Q: How does a binder grip a largely helical surface where a tryptophan and leucines, which favor burial, lie among acidic side chains that favor water or polar partners? The target is a Microvirga phosphopantetheine attachment site sequence, possibly one domain of a larger protein.

The target sequence is: MKSIFEANIARQVADLCKWISEDSITQIDANMSLTRDLGFDSMKLMQFFAGIEELYAGIALEEWFIAHSSGGRDTIGSVVRFVAGALPRAAAE

The starting nanobody is: QLQLVESGGGLVQAGGSMRLSCAASRNIIFYPVGWHRQAPGKQRELVAKIKGRRTDYADSVKGRFTISRDNTKNTVYLQMNSLKVEDTAVYYCAATFFLRDEEYWGQGTQVTVSS

Backbone model:
Amino acid sequence: MKSIFEANIARQVADLCKWISEDSITQIDANMSLTRDLGFDSMKLMQFFAGIEELYAGIALEEWFIAHSSGGRDTIGSVVRFVAGALPRAAAE
Amino acid sequence: QLQLVESGGGLVQAGGSMRLSCAASRNIIFYPVGWHRQAPGKQRELVAKIKGRRTDYADSVKGRFTISRDNTKNTVYLQMNSLKVEDTAVYYCAATFFLRDEEYWGQGTQVTVSS
């Protein structure tokens, strides 16, 4: 069950994906992979990583992507969970 | 907070060229950026806008001005060619965040075109 906190993160992540795709993507759900389903190449992935850091200061996705780059595990849902888990640590500083 | 700093303005003869720079304190690719100008006694007007790969221009500057972006320097440029006295104004860069209605403005840089 997604919290309201996670739901807001999911909305912002989806909007970032639409921005990077220049609005060519109309439907985004949690099971979609950045590379397999959204078709992000390396440039769009770098833009996505930078965009997450812009939205949520201090959150870097490069290590997350290394861990999730195979098997289509680089999903919207996995990004949302990663970001949600990282924000309490950023706030504790 | 996004900070924008314009530079490159000054005095130039009609027919000349000038390049304005707008340096940003954050990653500029997530901010549609526009160049605006305000001549004495006139309303501020948008002259050029860049949003992703798309550019738009006011009719008065089409073919003479080019907006561009260098992401490695977090800087947006306005190349102004074939300058006219009518282009004399204070030029401002302005940016909005792609997701929210957060608008940021620079302090402006004066461009003066002499005949």
């Amino acid at each position: 069950m997604k919290s309201i906190f996670e739901a807001n993160i999911a909305r912002q992540v989806a909007d970032l994906c639409k921005w990077i795709s220049e609005d060519s993507i109309t439907q985004i759900d949690a099971n979609m992979s950045l590379t397999r389903d959204l078709g992000f190449d390396s440039m769009k992935l770098m833009q996505f990583f930078a965009g997450i850091e812009e939205l949520y200061a201090g959150i870097a996705l490069e290590e997350w992507f290394i861990a999730h780059s195979s098997g289509g595990r680089d999903t919207i849902g996995s990004v949302v969970r990663f970001v949600a888990g990282a924000l309490p640590r950023a706030a504790a500083e | 907070q996004l900070q924008l700093v314009e530079s490159g303005g000054g005095l130039v003869q009609a027919g000349g060229s000038m390049r304005l720079s707008c340096a940003a304190s954050r990653n500029i690719i997530f901010y549609p950026v526009g160049w605006h100008r305000q001549a004495p006694g006139k309303q501020r007007e948008l002259v050029a806008k860049i949003k992703g790969r798309r550019t738009d221009y006011a009719d008065s500057v089409k073919g003479r001005f080019t907006i561009s972006r260098d992401n490695t320097k977090n800087t947006v440029y306005l190349q102004m060619n074939s300058l006219k006295v009518e282009d004399t104004a204070v030029y401002y860069c302005a940016a909005t965040f792609f997701l929210r209605d957060e608008e940021y403005w620079g302090q402006g840089t004066q461009v003066t075109v002499s005949s």

A: Comparing variants shows which side chains suit that mixture. Every structure and outcome here is a computational prediction about the interface, and none is measured.

Q: Assess whether Y31→I, in the nanobody's CDR1, damages binding.

A: It does; predicted binding suffers badly. Y31 hydrogen bonds to target E54, whereas the isoleucine variant has no reliable placement on the target. Losing a side chain that can donate to the carboxylate is a plausible cause.

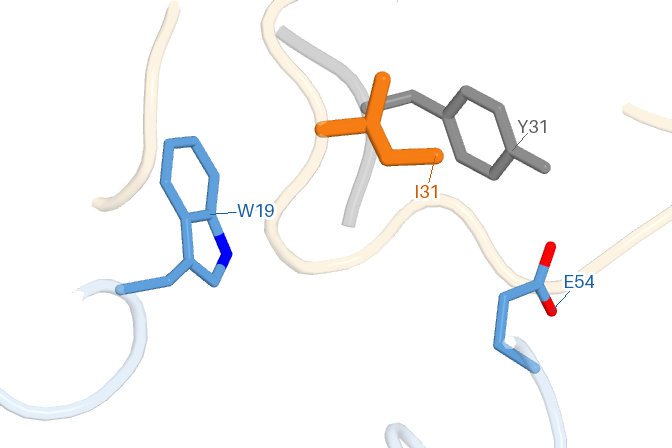
Y31→I is laid onto the earlier pose, with the old side chain gray, the new one orange, and target W19 and E54 blue. Throughout, dashed lines are the polar contacts of just the one model drawn; the description keeps to bonds found in a majority of the models.

Q: If G52→Y in CDR2 were adopted, would it be worth keeping?

A: Not especially; predicted binding barely changes, so glycine stays. Glycine has no consistent contact, while tyrosine rests against target W19, E22 and D23 and hydrogen bonds to D23. These added contacts bring no evident gain.

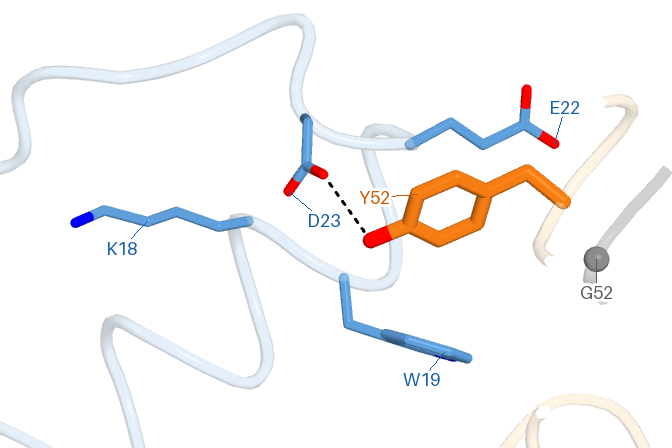
G52→Y is shown with target K18, W19, E22 and D23.

Q: What is your best estimate: does K51→L in CDR2 strengthen, weaken or preserve binding?

A: It weakens it greatly, by this estimate. K51 lies against target W19, and with leucine no convincing complex emerges. Lysine's long, positively tipped chain may suit the indole ring better than a shorter, branched hydrocarbon.

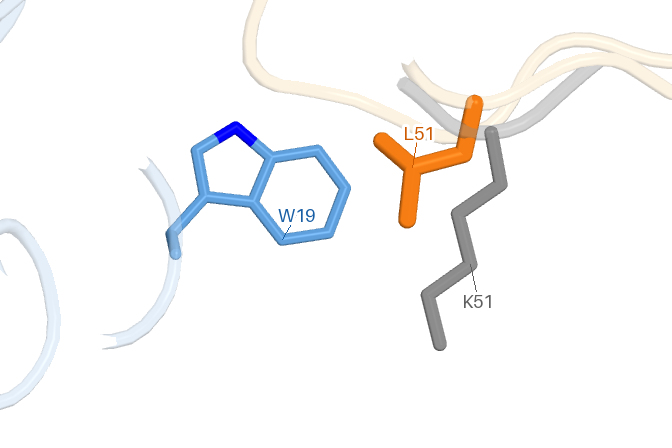
K51→L is laid onto the earlier pose beside target W19.

Q: What does Y31→P do to binding?

A: It sharply weakens predicted binding. Proline cannot supply tyrosine's hydrogen bond to target E54, and the binding geometry becomes uncertain. Isoleucine shares that limitation, which suggests a need for tyrosine's hydroxyl, its ring, or both.

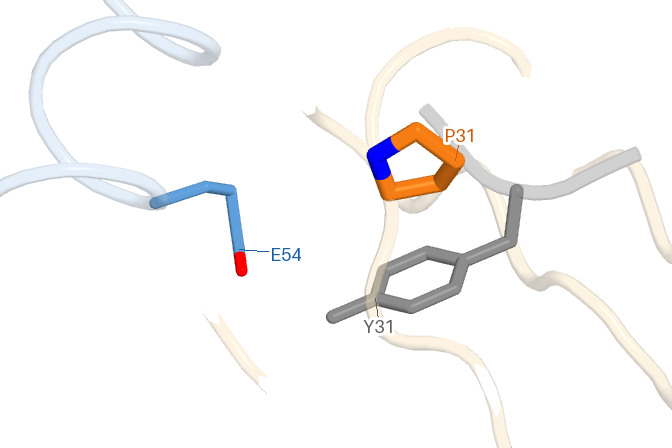
Y31→P is shown with target E54.

Q: Rank F97→S, in CDR3, against the best design so far. Which binds more strongly?

A: The best design so far, still the starting one, is predicted to be far stronger. F97 presses against target E54 and L55, while the serine variant cannot be placed with confidence. Small, polar serine probably cannot cover that stretch of helix.

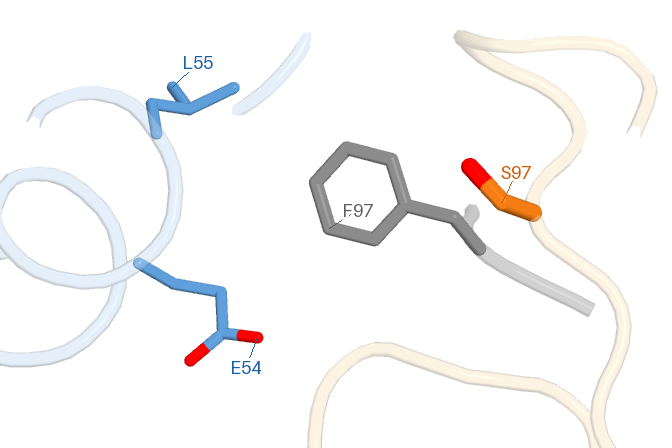
F97→S is laid onto the earlier pose beside target E54 and L55.

Q: Would you expect G52→R to destabilise the complex?

A: No, the complex is predicted to be stabilised, and R52 is carried forward. Where glycine has no steady partner, arginine lies against target W19 and E22 and forms a salt bridge with E22. Tyrosine reaches both residues without benefit, so positive charge beside this acidic loop may be the difference.

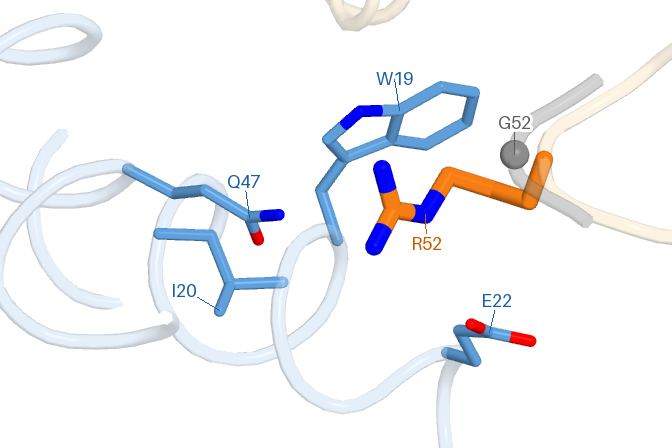
G52→R is shown with target W19, I20, E22 and Q47.

Q: Assess whether L99→G in CDR3 damages binding.

A: It does; modelled binding suffers severely. Leucine touches target Q12 and D15, and with glycine there is no dependable bound arrangement. Removing the side chain probably sacrifices that packing and may loosen the loop.

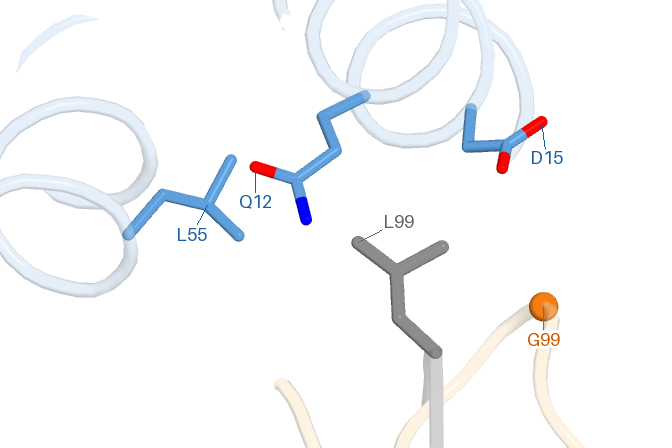
L99→G is shown with target Q12, D15 and L55.

Q: If F98→P were adopted next door, would it be worth keeping?

A: No, predicted binding declines steeply. F98 covers the hydrophobic target residues L16 and W19, while the proline variant finds no clear docking position. Proline removes the aromatic surface and constrains the backbone, and either could matter.

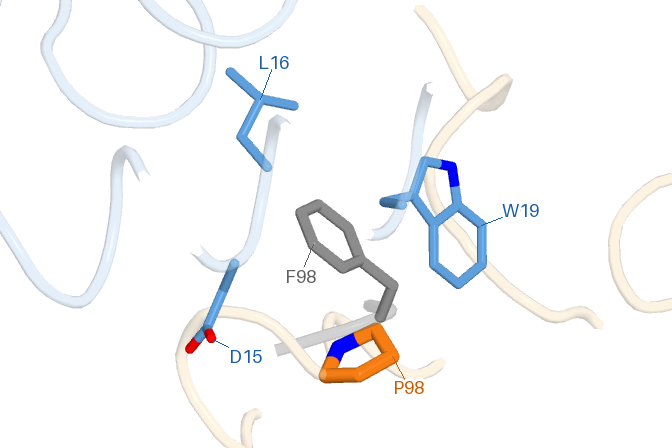
F98→P is shown with target D15, L16 and W19.

Q: Could you estimate whether P32→I in CDR1 strengthens, weakens or preserves binding?

A: It strengthens it greatly, by this estimate, and I32 joins R52 in the best design so far. Both proline and isoleucine touch target W19, but other contacts shift. Binder F30 gains target I20 and loses A50 and E54, while binder F98 gains target D15. Isoleucine may fit the indole better, or releasing proline's constraint may let the loop resettle.

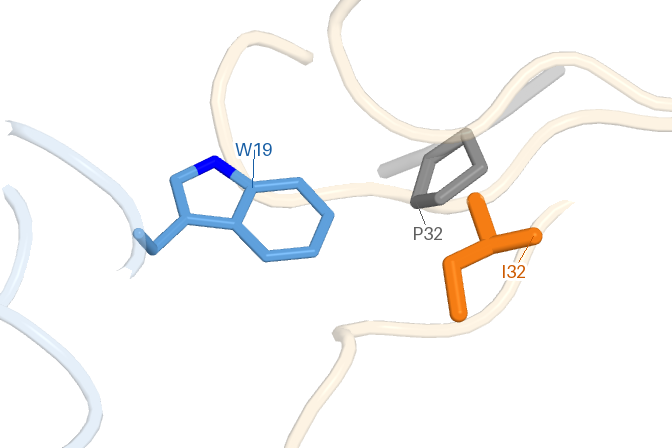
P32→I is shown with target W19.

Q: What does L99→F do to binding?

A: It weakens predicted binding substantially. L99 now touches target Q12, D15 and L55, whereas phenylalanine holds no lasting contact. Binder F30 also trades target I20 for A50. Taken with the glycine result, this suggests that the position needs something close to leucine's size and shape.

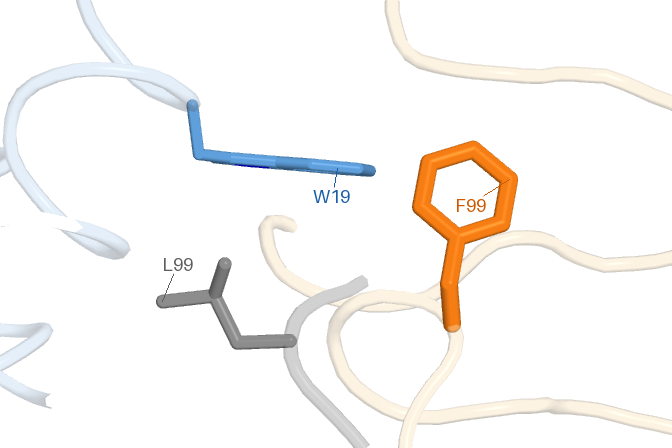
L99→F is shown with target W19, with the old binder laid onto the new pose.

Q: Rank F30→N, in CDR1, against the best design so far.

A: The variant appears stronger in the prediction, so N30 is kept. Phenylalanine contacts target L16, W19, I20, Q47 and G51. Asparagine instead hydrogen bonds to W19 and to both the side chain and backbone of Q47.

Elsewhere, binder R100 gains a salt bridge to target E54 and a hydrogen bond to its backbone, while binder I29 loses its backbone hydrogen bond to target W19. The new polar bonds seem to outweigh the lost packing, though part of the gain may come through R100.

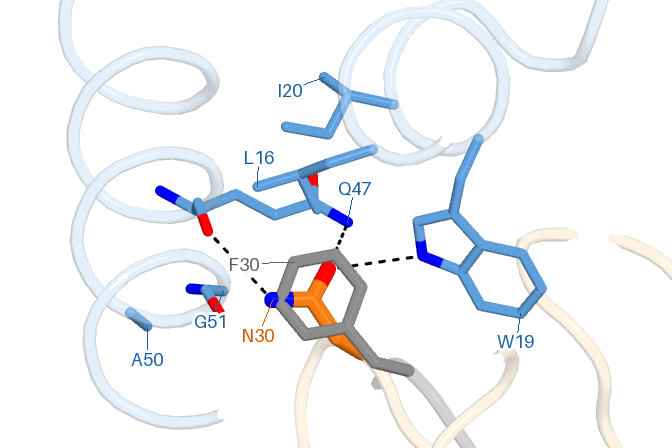
F30→N is shown with target L16, W19, I20, Q47, A50 and G51.

Q: Would you expect F98→W to destabilise the complex?

A: Yes, the modelled complex is strongly destabilised. Tryptophan touches target D15, L16 and W19 just as phenylalanine does, although binder L99 loses its contact with D15. The larger ring may crowd its neighbour, but the contacts do not fully explain so large a drop.

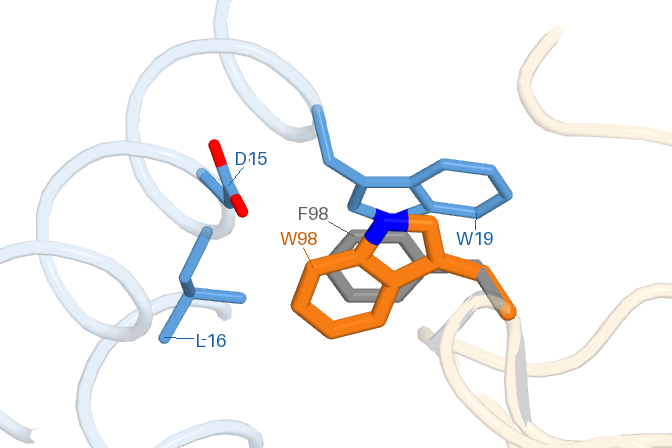
F98→W is shown with target D15, L16 and W19.

Q: Assess whether F98→P damages binding now that the binder carries I32 and N30.

A: It does; predicted binding again suffers heavily. Of phenylalanine's target partners, D15, L16 and W19, proline retains only W19. Binder L99 picks up target L16, and binder R53 loses its packing against target E22. The neighbouring leucine apparently cannot make up for the missing ring.

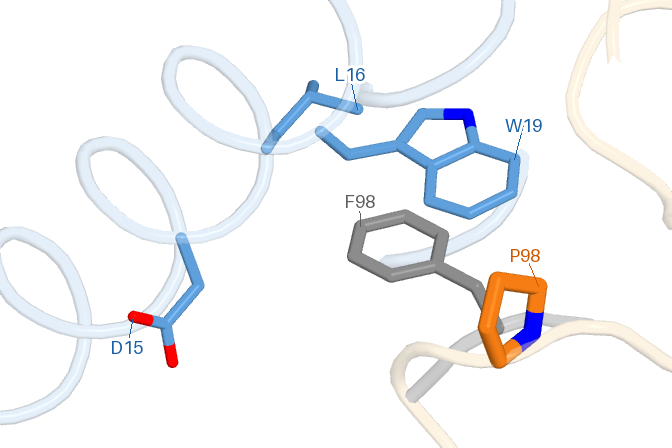
F98→P is shown beside target D15, L16 and W19.

Q: If Y31→V were adopted, would it be worth keeping?

A: No, computed binding falls sharply. Tyrosine now both packs against and hydrogen bonds to target E54, and valine leaves the binding mode unresolved. Like isoleucine and proline, it probably lacks the reach and polar tip needed here.

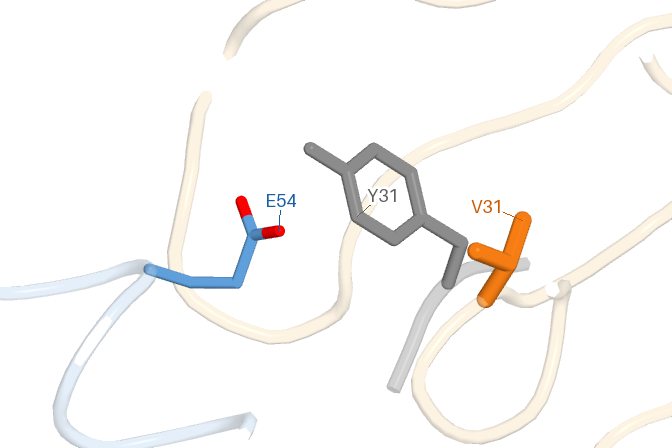
Y31→V is shown with target E54.

Q: By your best estimate, does R53→H in CDR2 strengthen, weaken or preserve binding?

A: It preserves it, by this estimate, and R53 stays. Histidine still lies against target E22, with a hydrogen bond replacing arginine's salt bridge. That suggests a full positive charge is dispensable here.

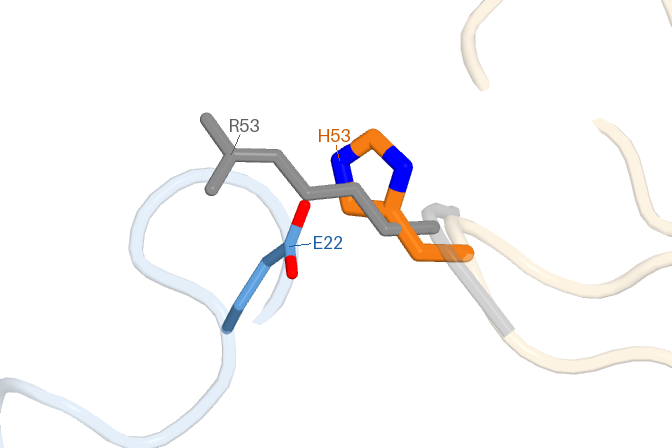
R53→H is shown with target E22.

Q: What does R53→N do to binding?

A: Nothing notable; predicted binding holds steady, and arginine again stays. Asparagine also exchanges the salt bridge for a hydrogen bond while remaining against target E22. A polar partner seems sufficient, perhaps because binder R52 already supplies charge nearby.

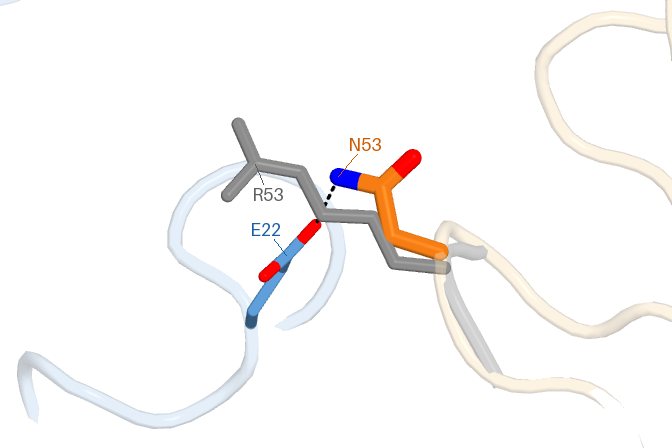
R53→N is shown with target E22.

Q: Would you expect F98→Y to destabilise the complex?

A: Yes, the complex is predicted to be far less stable. Tyrosine keeps the packing against target L16 and W19 and adds a hydrogen bond to the L16 backbone, but loses contact with D15. That bond may not repay the cost of pulling a hydroxyl out of water and fitting it in.

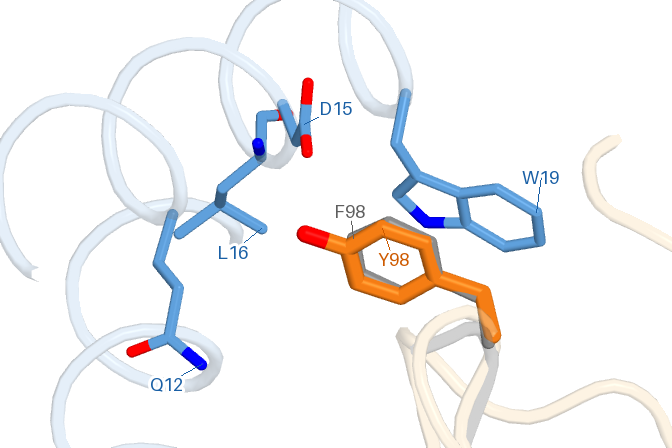
F98→Y is shown with target Q12, D15, L16 and W19.

Q: Which design comes out best overall?

A: The one combining G52→R, P32→I and F30→N. It is predicted to bind far better than the start, and its interface is modelled with confidence.

Its sequence is: QLQLVESGGGLVQAGGSMRLSCAASRNIINYIVGWHRQAPGKQRELVAKIKRRRTDYADSVKGRFTISRDNTKNTVYLQMNSLKVEDTAVYYCAATFFLRDEEYWGQGTQVTVSS

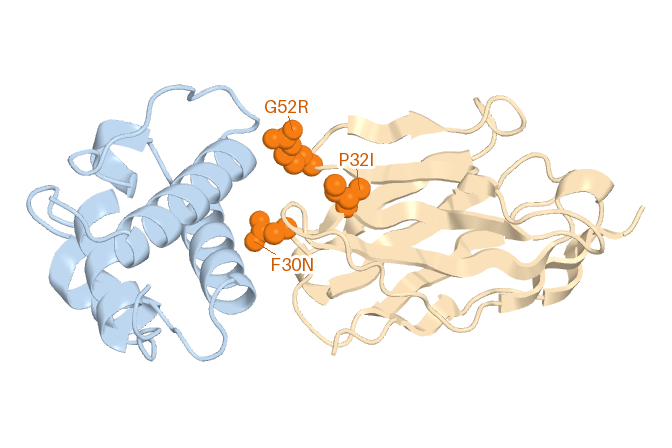
The whole final complex shows the target in pale blue and the binder in pale orange, with side chains that differ from the start as orange spheres.

Q: What does this target want from a binder?

A: The predictions favor surrounding target W19 with varied chemistry: binder I32, K51, R52 and F98 pack against it, while N30 hydrogen bonds to it and to target Q47. Binder position 98 prefers phenylalanine to proline, tryptophan or tyrosine, and position 99 prefers leucine to glycine or phenylalanine.

Around target E54, they favor the binder's hydrogen-bonding Y31 and aromatic F97, which also covers target L55. Binder R26 and R100 add salt bridges to E54, though neither is varied. At the target's acidic loop, they favor arginine at binder position 52, which in the final design lies against E22 and forms its salt bridge with D23. Binder position 53 accepts arginine, histidine or asparagine.

They argue against nonpolar replacements for Y31, leucine at 51, serine at 97, and resizing the side chains at 98 and 99. Extra contacts alone are a poor guide: tyrosine at 52 adds them without predicted benefit, while a small, well-placed amide at 30 outranks a broadly packed ring.